# Interface edits in an antibody Fv against a DUF4160 protein

The target was a bacterial DUF4160 domain-containing protein: MPVLCRFYGIVIRMYFQQAEHNPSHIHALYDEEMAAINIRTGEIIEGHLPPKALAMVREWIGIHRNDLLNIWKTQEFRALSPLE

The starting Fv, with its heavy chain (HC) and light chain (LC) each numbered sequentially, was: VH: DVQLQESGPSLVKPSQTLSLTCSVTGDSRKVLNWSWIRKFPGNRLEYMGFVDFLGGTNYNPSLKSRISITRDTSKNQYYLDLNSVTTEDTATYYCANGEFHYWGQGTLVTVSA VL: DIVLTQSPATLSVTPGNSVSLSCRASQSVSDDVHWYQQKSHESPRLLIKYASILASGIPSRFSGSGSGTDFTLSINSVETEDFGMYFCQQDRSWPPTFGGGTKLEIK

Predicted starting complex, target first:
Amino acid sequence: MPVLCRFYGIVIRMYFQQAEHNPSHIHALYDEEMAAINIRTGEIIEGHLPPKALAMVREWIGIHRNDLLNIWKTQEFRALSPLE
Amino acid sequence: DVQLQESGPSLVKPSQTLSLTCSVTGDSRKVLNWSWIRKFPGNRLEYMGFVDFLGGTNYNPSLKSRISITRDTSKNQYYLDLNSVTTEDTATYYCANGEFHYWGQGTLVTVSA
Amino acid sequence: DIVLTQSPATLSVTPGNSVSLSCRASQSVSDDVHWYQQKSHESPRLLIKYASILASGIPSRFSGSGSGTDFTLSINSVETEDFGMYFCQQDRSWPPTFGGGTKLEIK
């Protein structure tokens, strides 16, 4: 599973996907918890993260939303800058 | 933690469909993606494909016309169907999570006339 | 597909000595290389994720290094329980692929 970014103990990943019917999403891992998060809305699709980690992931998505959507469509995975 | 276990026939005839089940127990919320991997005689490993928590799939192009991976979330079960098998499909088949942290015990499937 | 070439195919070692196992990718896979141990009649066991991160419950005598195309698994002071097969695996490019393995055996 490609890793797009790591910051503050959070790992951001994106699955290899084949279907456009799936909402665009990333996976965030923190302290053995994992959540799938909608790139466009920032809402949790499945799973759970602690509130502070979720807030940081949502902020990071907001900064990189256009790049994330592009990676989702092209499946050309690359690293993005961490949250500062 | 999560436990995965493969089940299905150990012997399949050429041209038939190989069908396997992966049963998942424990904290399944840690597993959002389920994969099938096989190990041929001679220790060669091949990634076959996955099904994700939304029902989306992706398959190894080498198998795309013959493979189907499906799920039944109410049973926490995941299925592999491999059509039109030959003796070259003889292998030990594993289910695993998408990060390969959790593996089933493996099941040997022999394809023989 | 990305080809992972593991060397040597077989490595004979006396317990207590240290070893290094090589995995070379046919193109860059960044740090998306993972290492597995598989003993006879067992399932693969994740040792190292993302080239250098020790998996939970794995002894600290295991370590990993590398990026891009060249990766190394090191075992400091091999123990008798360490003998078996070792595989590298990439999941940067679809489909994920595995190396051909290195057999670690007692000398």

All structures and outcomes below were computed from predicted models of the interface rather than measured.

## The contacts near target Y15, F16, H27 and the N-terminus

The edit HC F50Y left predicted affinity about unchanged. In CDR-H2, the phenylalanine had rested against target F16, whereas the tyrosine hydrogen-bonded to that residue's backbone. This exchange, with small rearrangements elsewhere, apparently balanced out. The starting design remained the reference, the best design so far and the basis of the next variant.

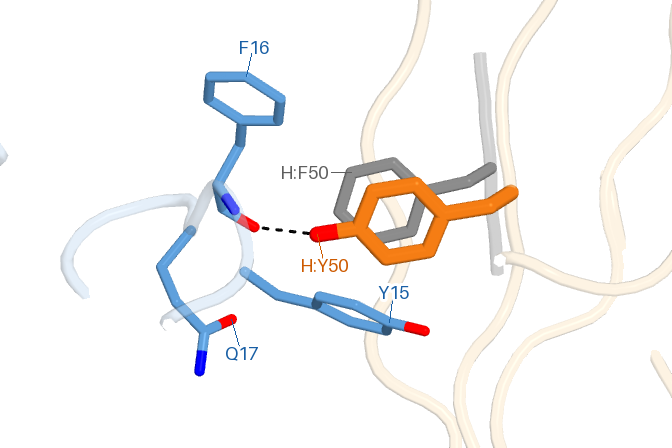
HC F50Y beside target Y15, F16 and Q17, with the old side chain in gray, the new one in orange and target residues in blue. Each close-up shows one of several predicted models, with close polar atoms joined by dashes; some don't hold up in repeat predictions, and the text doesn't count them.

LC D32I, in CDR-L1, came out behind in the prediction. The aspartate had only grazed target M1, P2 and V3, and the isoleucine variant could not be placed reliably, so the contacts did not explain the loss.

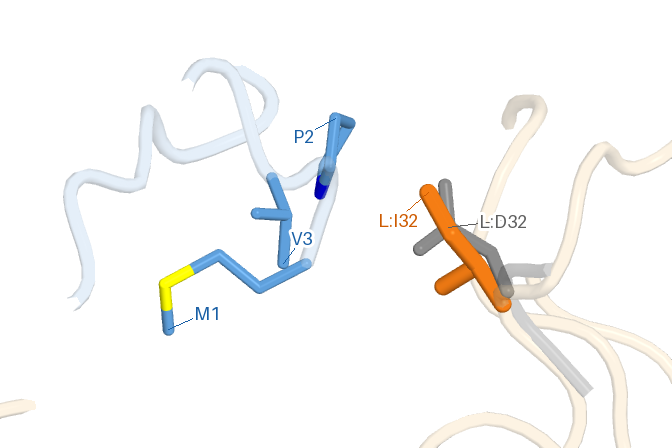
LC D32I near target M1, P2 and V3.

With HC F53N, predicted affinity fell sharply. This CDR-H2 phenylalanine had lain across target H25, H27, A36, I45 and E46, and the variant yielded no dependable binding mode. A small polar amide probably could not replace a ring covering so broad a patch.

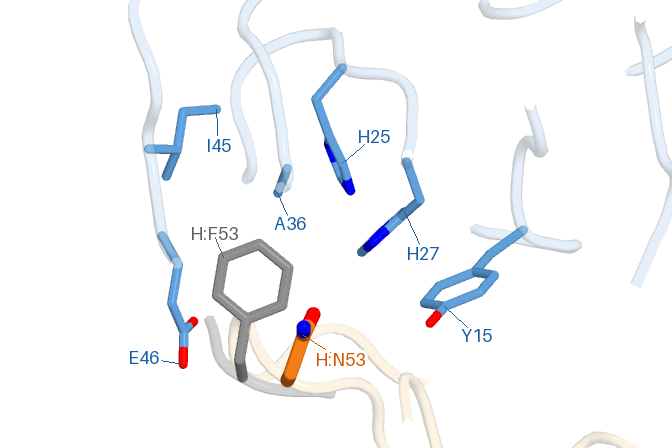
HC F53N with target H25, H27, A36, I45 and E46.

HC N33K, in CDR-H1, was inferior by the score. The asparagine had sat against target Y15, while the lysine variant's placement was uncertain. A long, charged side chain may have fitted poorly beside that ring.

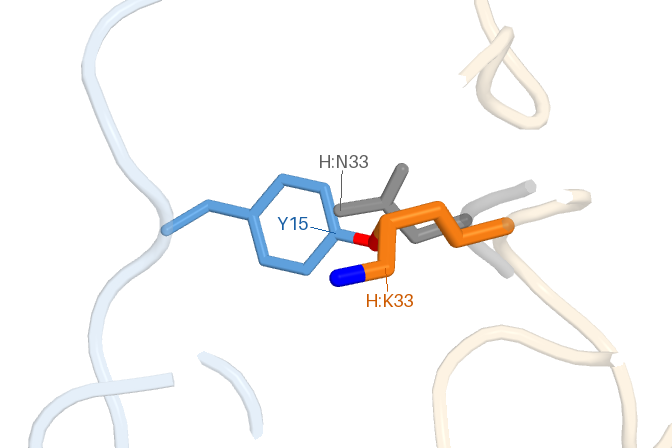
HC N33K beside target Y15.

HC L32Y came out ahead in the prediction and became the reference. The CDR-H1 tyrosine kept the leucine's contacts with target H27, M34 and E46, reached A36 as well, and hydrogen-bonded to the M34 backbone. A broader ring with a polar tip plausibly suited a strand that offered both a packing surface and an accessible backbone.

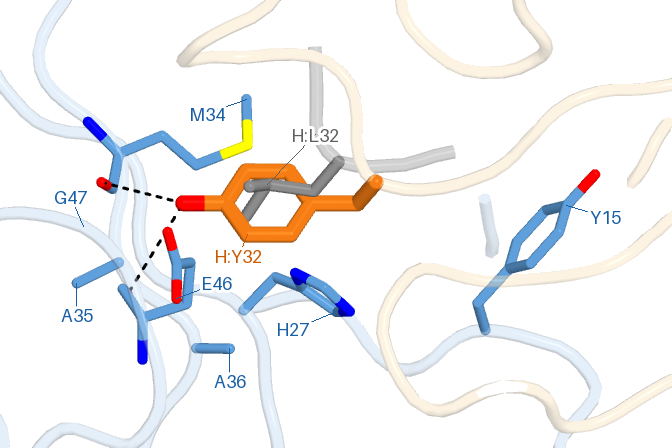
HC L32Y among target H27, M34, A36 and E46.

LC D32E gave a predicted loss. Where the aspartate had skimmed the target's N-terminus, the longer glutamate lay against P2 and hydrogen-bonded to the V3 backbone. These added contacts did not account for the result, although confining a flexible, charged group may have carried a cost.

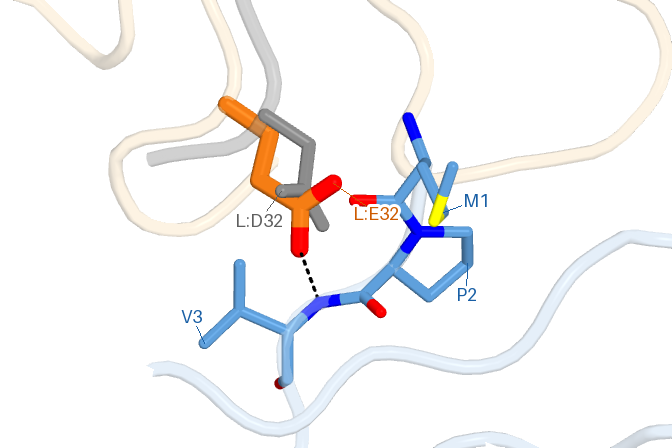
LC D32E beside target M1, P2 and V3.

HC N33R was predicted to destabilize the complex. Arginine traded the contact with target Y15 for a hydrogen bond to the target F16 backbone. Packing was also lost between HC F50 and target F16, and between LC R92 and target F77. As with lysine, a long cation seemed hard to accommodate here.

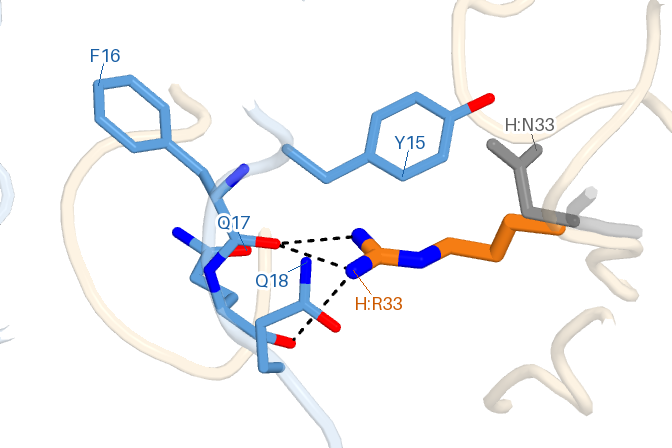
HC N33R with target Y15, F16, Q17 and Q18.

LC R92T, in CDR-L3, came out far behind in the prediction. The arginine had leaned on target F77, and no trustworthy pose emerged with threonine. The short, branched side chain may have lacked the reach to cover that aromatic ring.

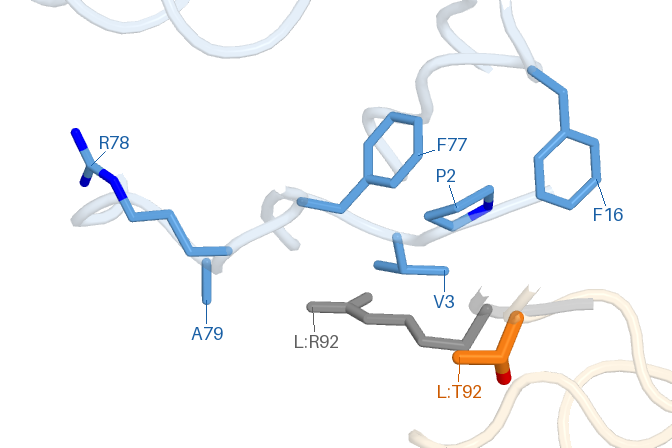
LC R92T near target F16, F77, R78 and A79.

## The CDR-H2 and CDR-L2 surfaces

Together, HC G56L and LC Y50G produced a large predicted loss. HC G56 had been at the fringe of target A19 and N22, while LC Y50 had touched target V3 and hydrogen-bonded to the M1 backbone. The variant had no reliable pose. Added bulk in CDR-H2, removal of the CDR-L2 ring, or both could have been responsible.

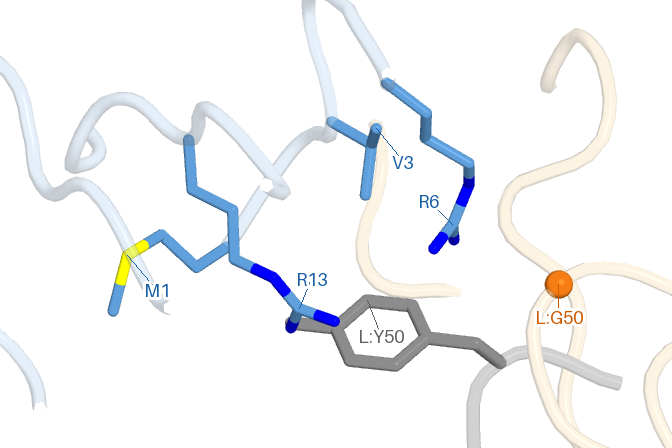
LC Y50G with target M1, V3, R6 and R13.

HC L54I was far inferior by the score. Leucine had nestled against target N22 and P23, but the complex could not be modelled confidently with its isomer. Since size and hydrophobicity hardly changed, shape was the likelier cause: isoleucine branches closer to the backbone.

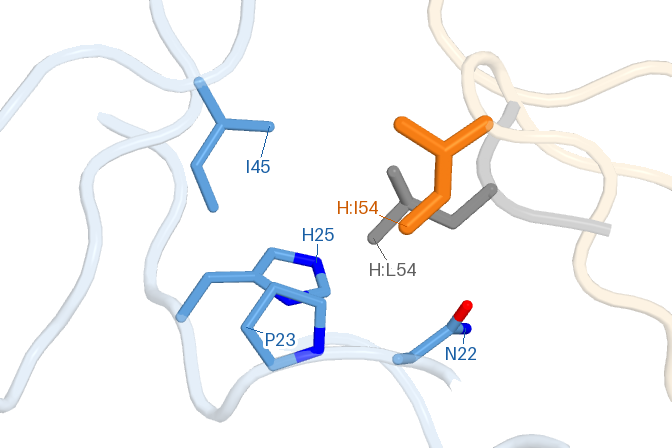
HC L54I beside target N22, P23, H25 and I45.

When HC L54Q was paired with LC Y50I, predicted affinity fell. The glutamine held on to target N22 but lost P23. The isoleucine kept target V3, added packing against R13 and used its backbone to hydrogen-bond to R6, while the bond to M1 disappeared. LC D32 also gained contacts with target P2 and V3. The lost interactions may have mattered more than the new ones, but neither edit was isolated.

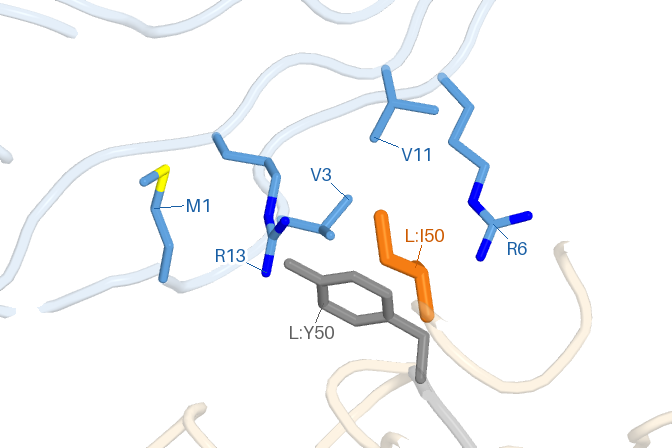
LC Y50I with target M1, V3, R6 and R13.

HC F50L came out behind in the prediction. In the reference, the phenylalanine touched both target Y15 and F16, whereas leucine made no persistent target contact. Given that tyrosine had been tolerated, this position appeared to need the reach of an aromatic ring.

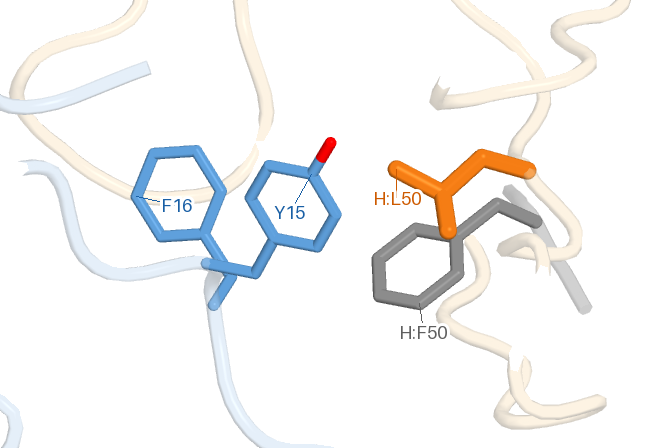
HC F50L beside target Y15 and F16.

LC Y50R scored about level with the reference and was not retained. The tyrosine's contacts with target M1 and V3 gave way to an arginine close to the like-charged target R6, and the binding pose moved. HC R29 gained target E33 and H48, and HC Y32 also met E33. Meanwhile, HC Y32 lost target H27 and its bond to the M34 backbone, and HC K30 lost its bond to the target E32 backbone. The tie may therefore have reflected compensation across the interface.

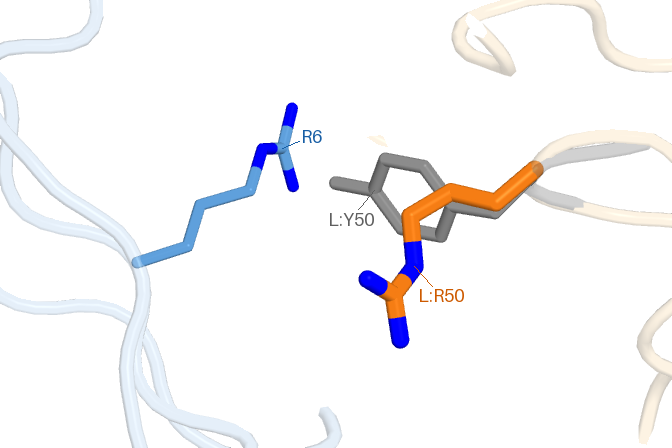
LC Y50R near target R6, with the old binder overlaid on the new pose.

HC G55L was predicted to destabilize the complex. Neither residue made lasting contact with the target, yet HC K30 and HC Y32 lost their bonds to the backbones of target E32 and M34, and HC Y32 left target H27. Replacing glycine may have strained CDR-H2 and indirectly disturbed CDR-H1.

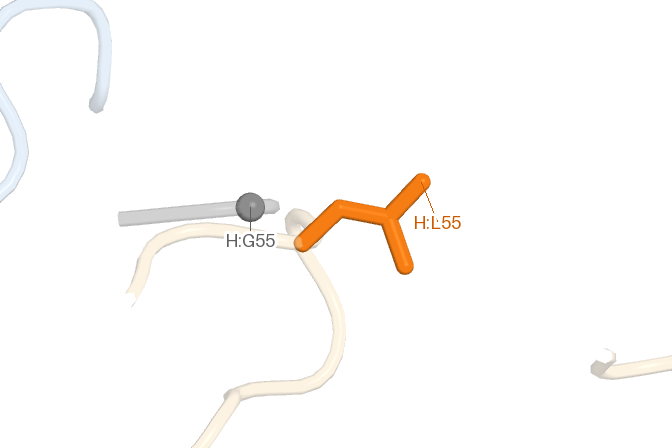
HC G55L, with no target residue near enough to draw.

HC F53P with HC G56S brought a steep fall in predicted affinity. The phenylalanine had covered target H25, A36, I45 and E46, while the glycine had merely brushed A19 and N22. No convincing pose was obtained. Losing the ring was a plausible cause, given HC F53N, but proline's rigidity or the serine could also have contributed.

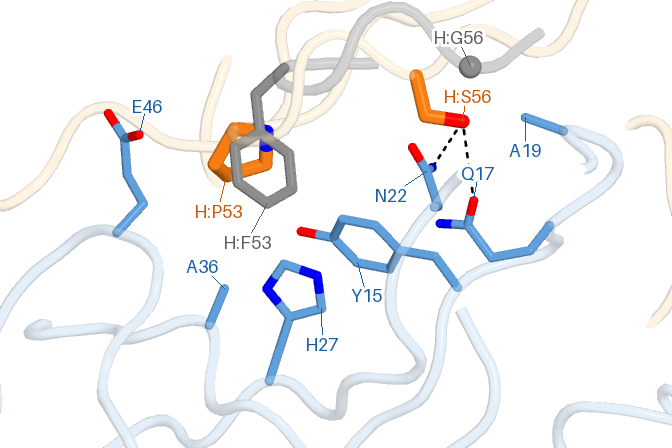
HC F53P and HC G56S with target A19, N22, H27, A36 and E46.

## The region around target Y15 and N22

With HC N33H, predicted affinity rose, and the edit joined HC L32Y in the reference. Histidine preserved the asparagine's contact with target Y15 and added H27. A compact, largely neutral ring probably fitted these aromatic neighbours better than the long cations of lysine and arginine.

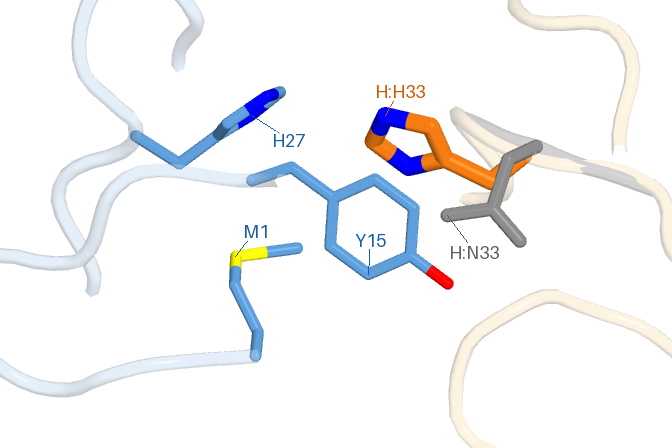
HC N33H with target M1, Y15 and H27.

HC L54E was inferior by the score. Leucine's packing against target N22 and P23 was replaced by glancing contacts with Q18, P23, H25 and I45. Alongside the isoleucine variant, this suggested that both leucine's shape and its nonpolar character mattered.

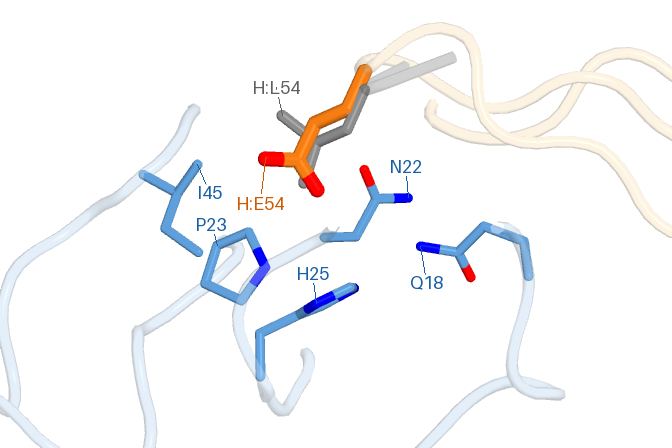
HC L54E near target Q18, N22, P23, H25 and I45.

HC D52N combined with LC W94S gave a predicted gain, and both edits were kept. In CDR-H2, asparagine maintained the hydrogen bond to target N22 without the aspartate's charge. In CDR-L3, serine still touched target F16 despite being much smaller than tryptophan. Elsewhere, HC F53 gained target H27, the HC G98 backbone hydrogen-bonded to target Y15, and HC Y32 lost its packing against target M34. The interface may have settled more favorably, but neither edit could be credited alone.

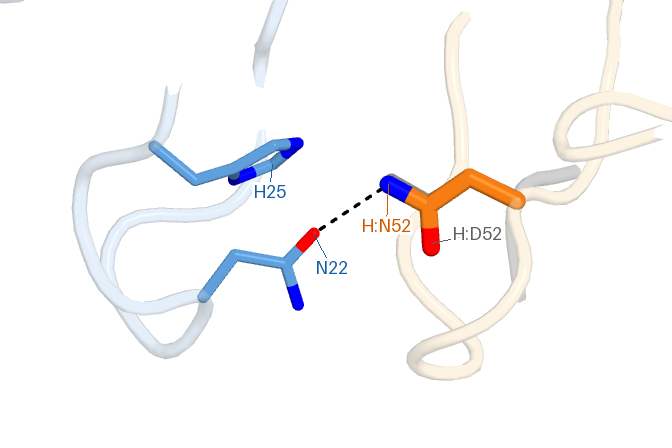
HC D52N beside target N22 and H25.

## The interface as a whole

The best design carried HC L32Y, HC N33H, HC D52N and LC W94S. It came out far ahead of the start in the prediction, with a confidently modelled interface.

Its sequence was: VH: DVQLQESGPSLVKPSQTLSLTCSVTGDSRKVYHWSWIRKFPGNRLEYMGFVNFLGGTNYNPSLKSRISITRDTSKNQYYLDLNSVTTEDTATYYCANGEFHYWGQGTLVTVSA VL: DIVLTQSPATLSVTPGNSVSLSCRASQSVSDDVHWYQQKSHESPRLLIKYASILASGIPSRFSGSGSGTDFTLSINSVETEDFGMYFCQQDRSSPPTFGGGTKLEIK

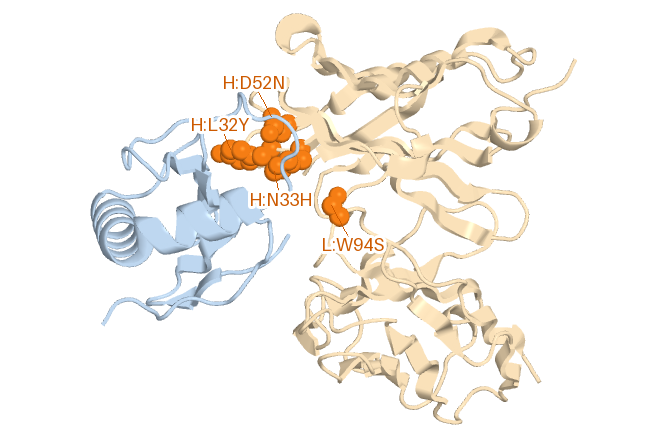
The whole final complex, with the target in pale blue, the binder in pale orange and side chains that differ from the start as orange spheres.

Against this target, the predictions favored a cluster of heavy-chain rings. HC Y32 and HC F53 covered the patch around target H27, A36 and E46, with the tyrosine also hydrogen-bonding to the target backbone. HC H33 bridged target Y15 and H27, and phenylalanine or tyrosine at HC position 50 engaged target F16. Around this cluster, they favored leucine at HC position 54 against target N22 and P23, and the long LC R92 against target F77. The neutral hydrogen-bonding HC N52 and the small LC S94 were supported only as a pair.

Modelled salt bridges joined HC K30 to target E32 and HC E99 to target R13, although neither binder position was varied. LC Y50 held the target's N-terminus, but arginine scored similarly in a shifted pose.

The predictions disfavored long cations at HC position 33, nonaromatic replacements at HC positions 50 and 53, isoleucine or glutamate at HC position 54 or LC position 32, threonine at LC position 92, and bulk in place of HC G55. New hydrogen bonds alone did not ensure a predicted gain. The favored single edits introduced a ring that preserved existing packing and extended it to a neighbouring target residue.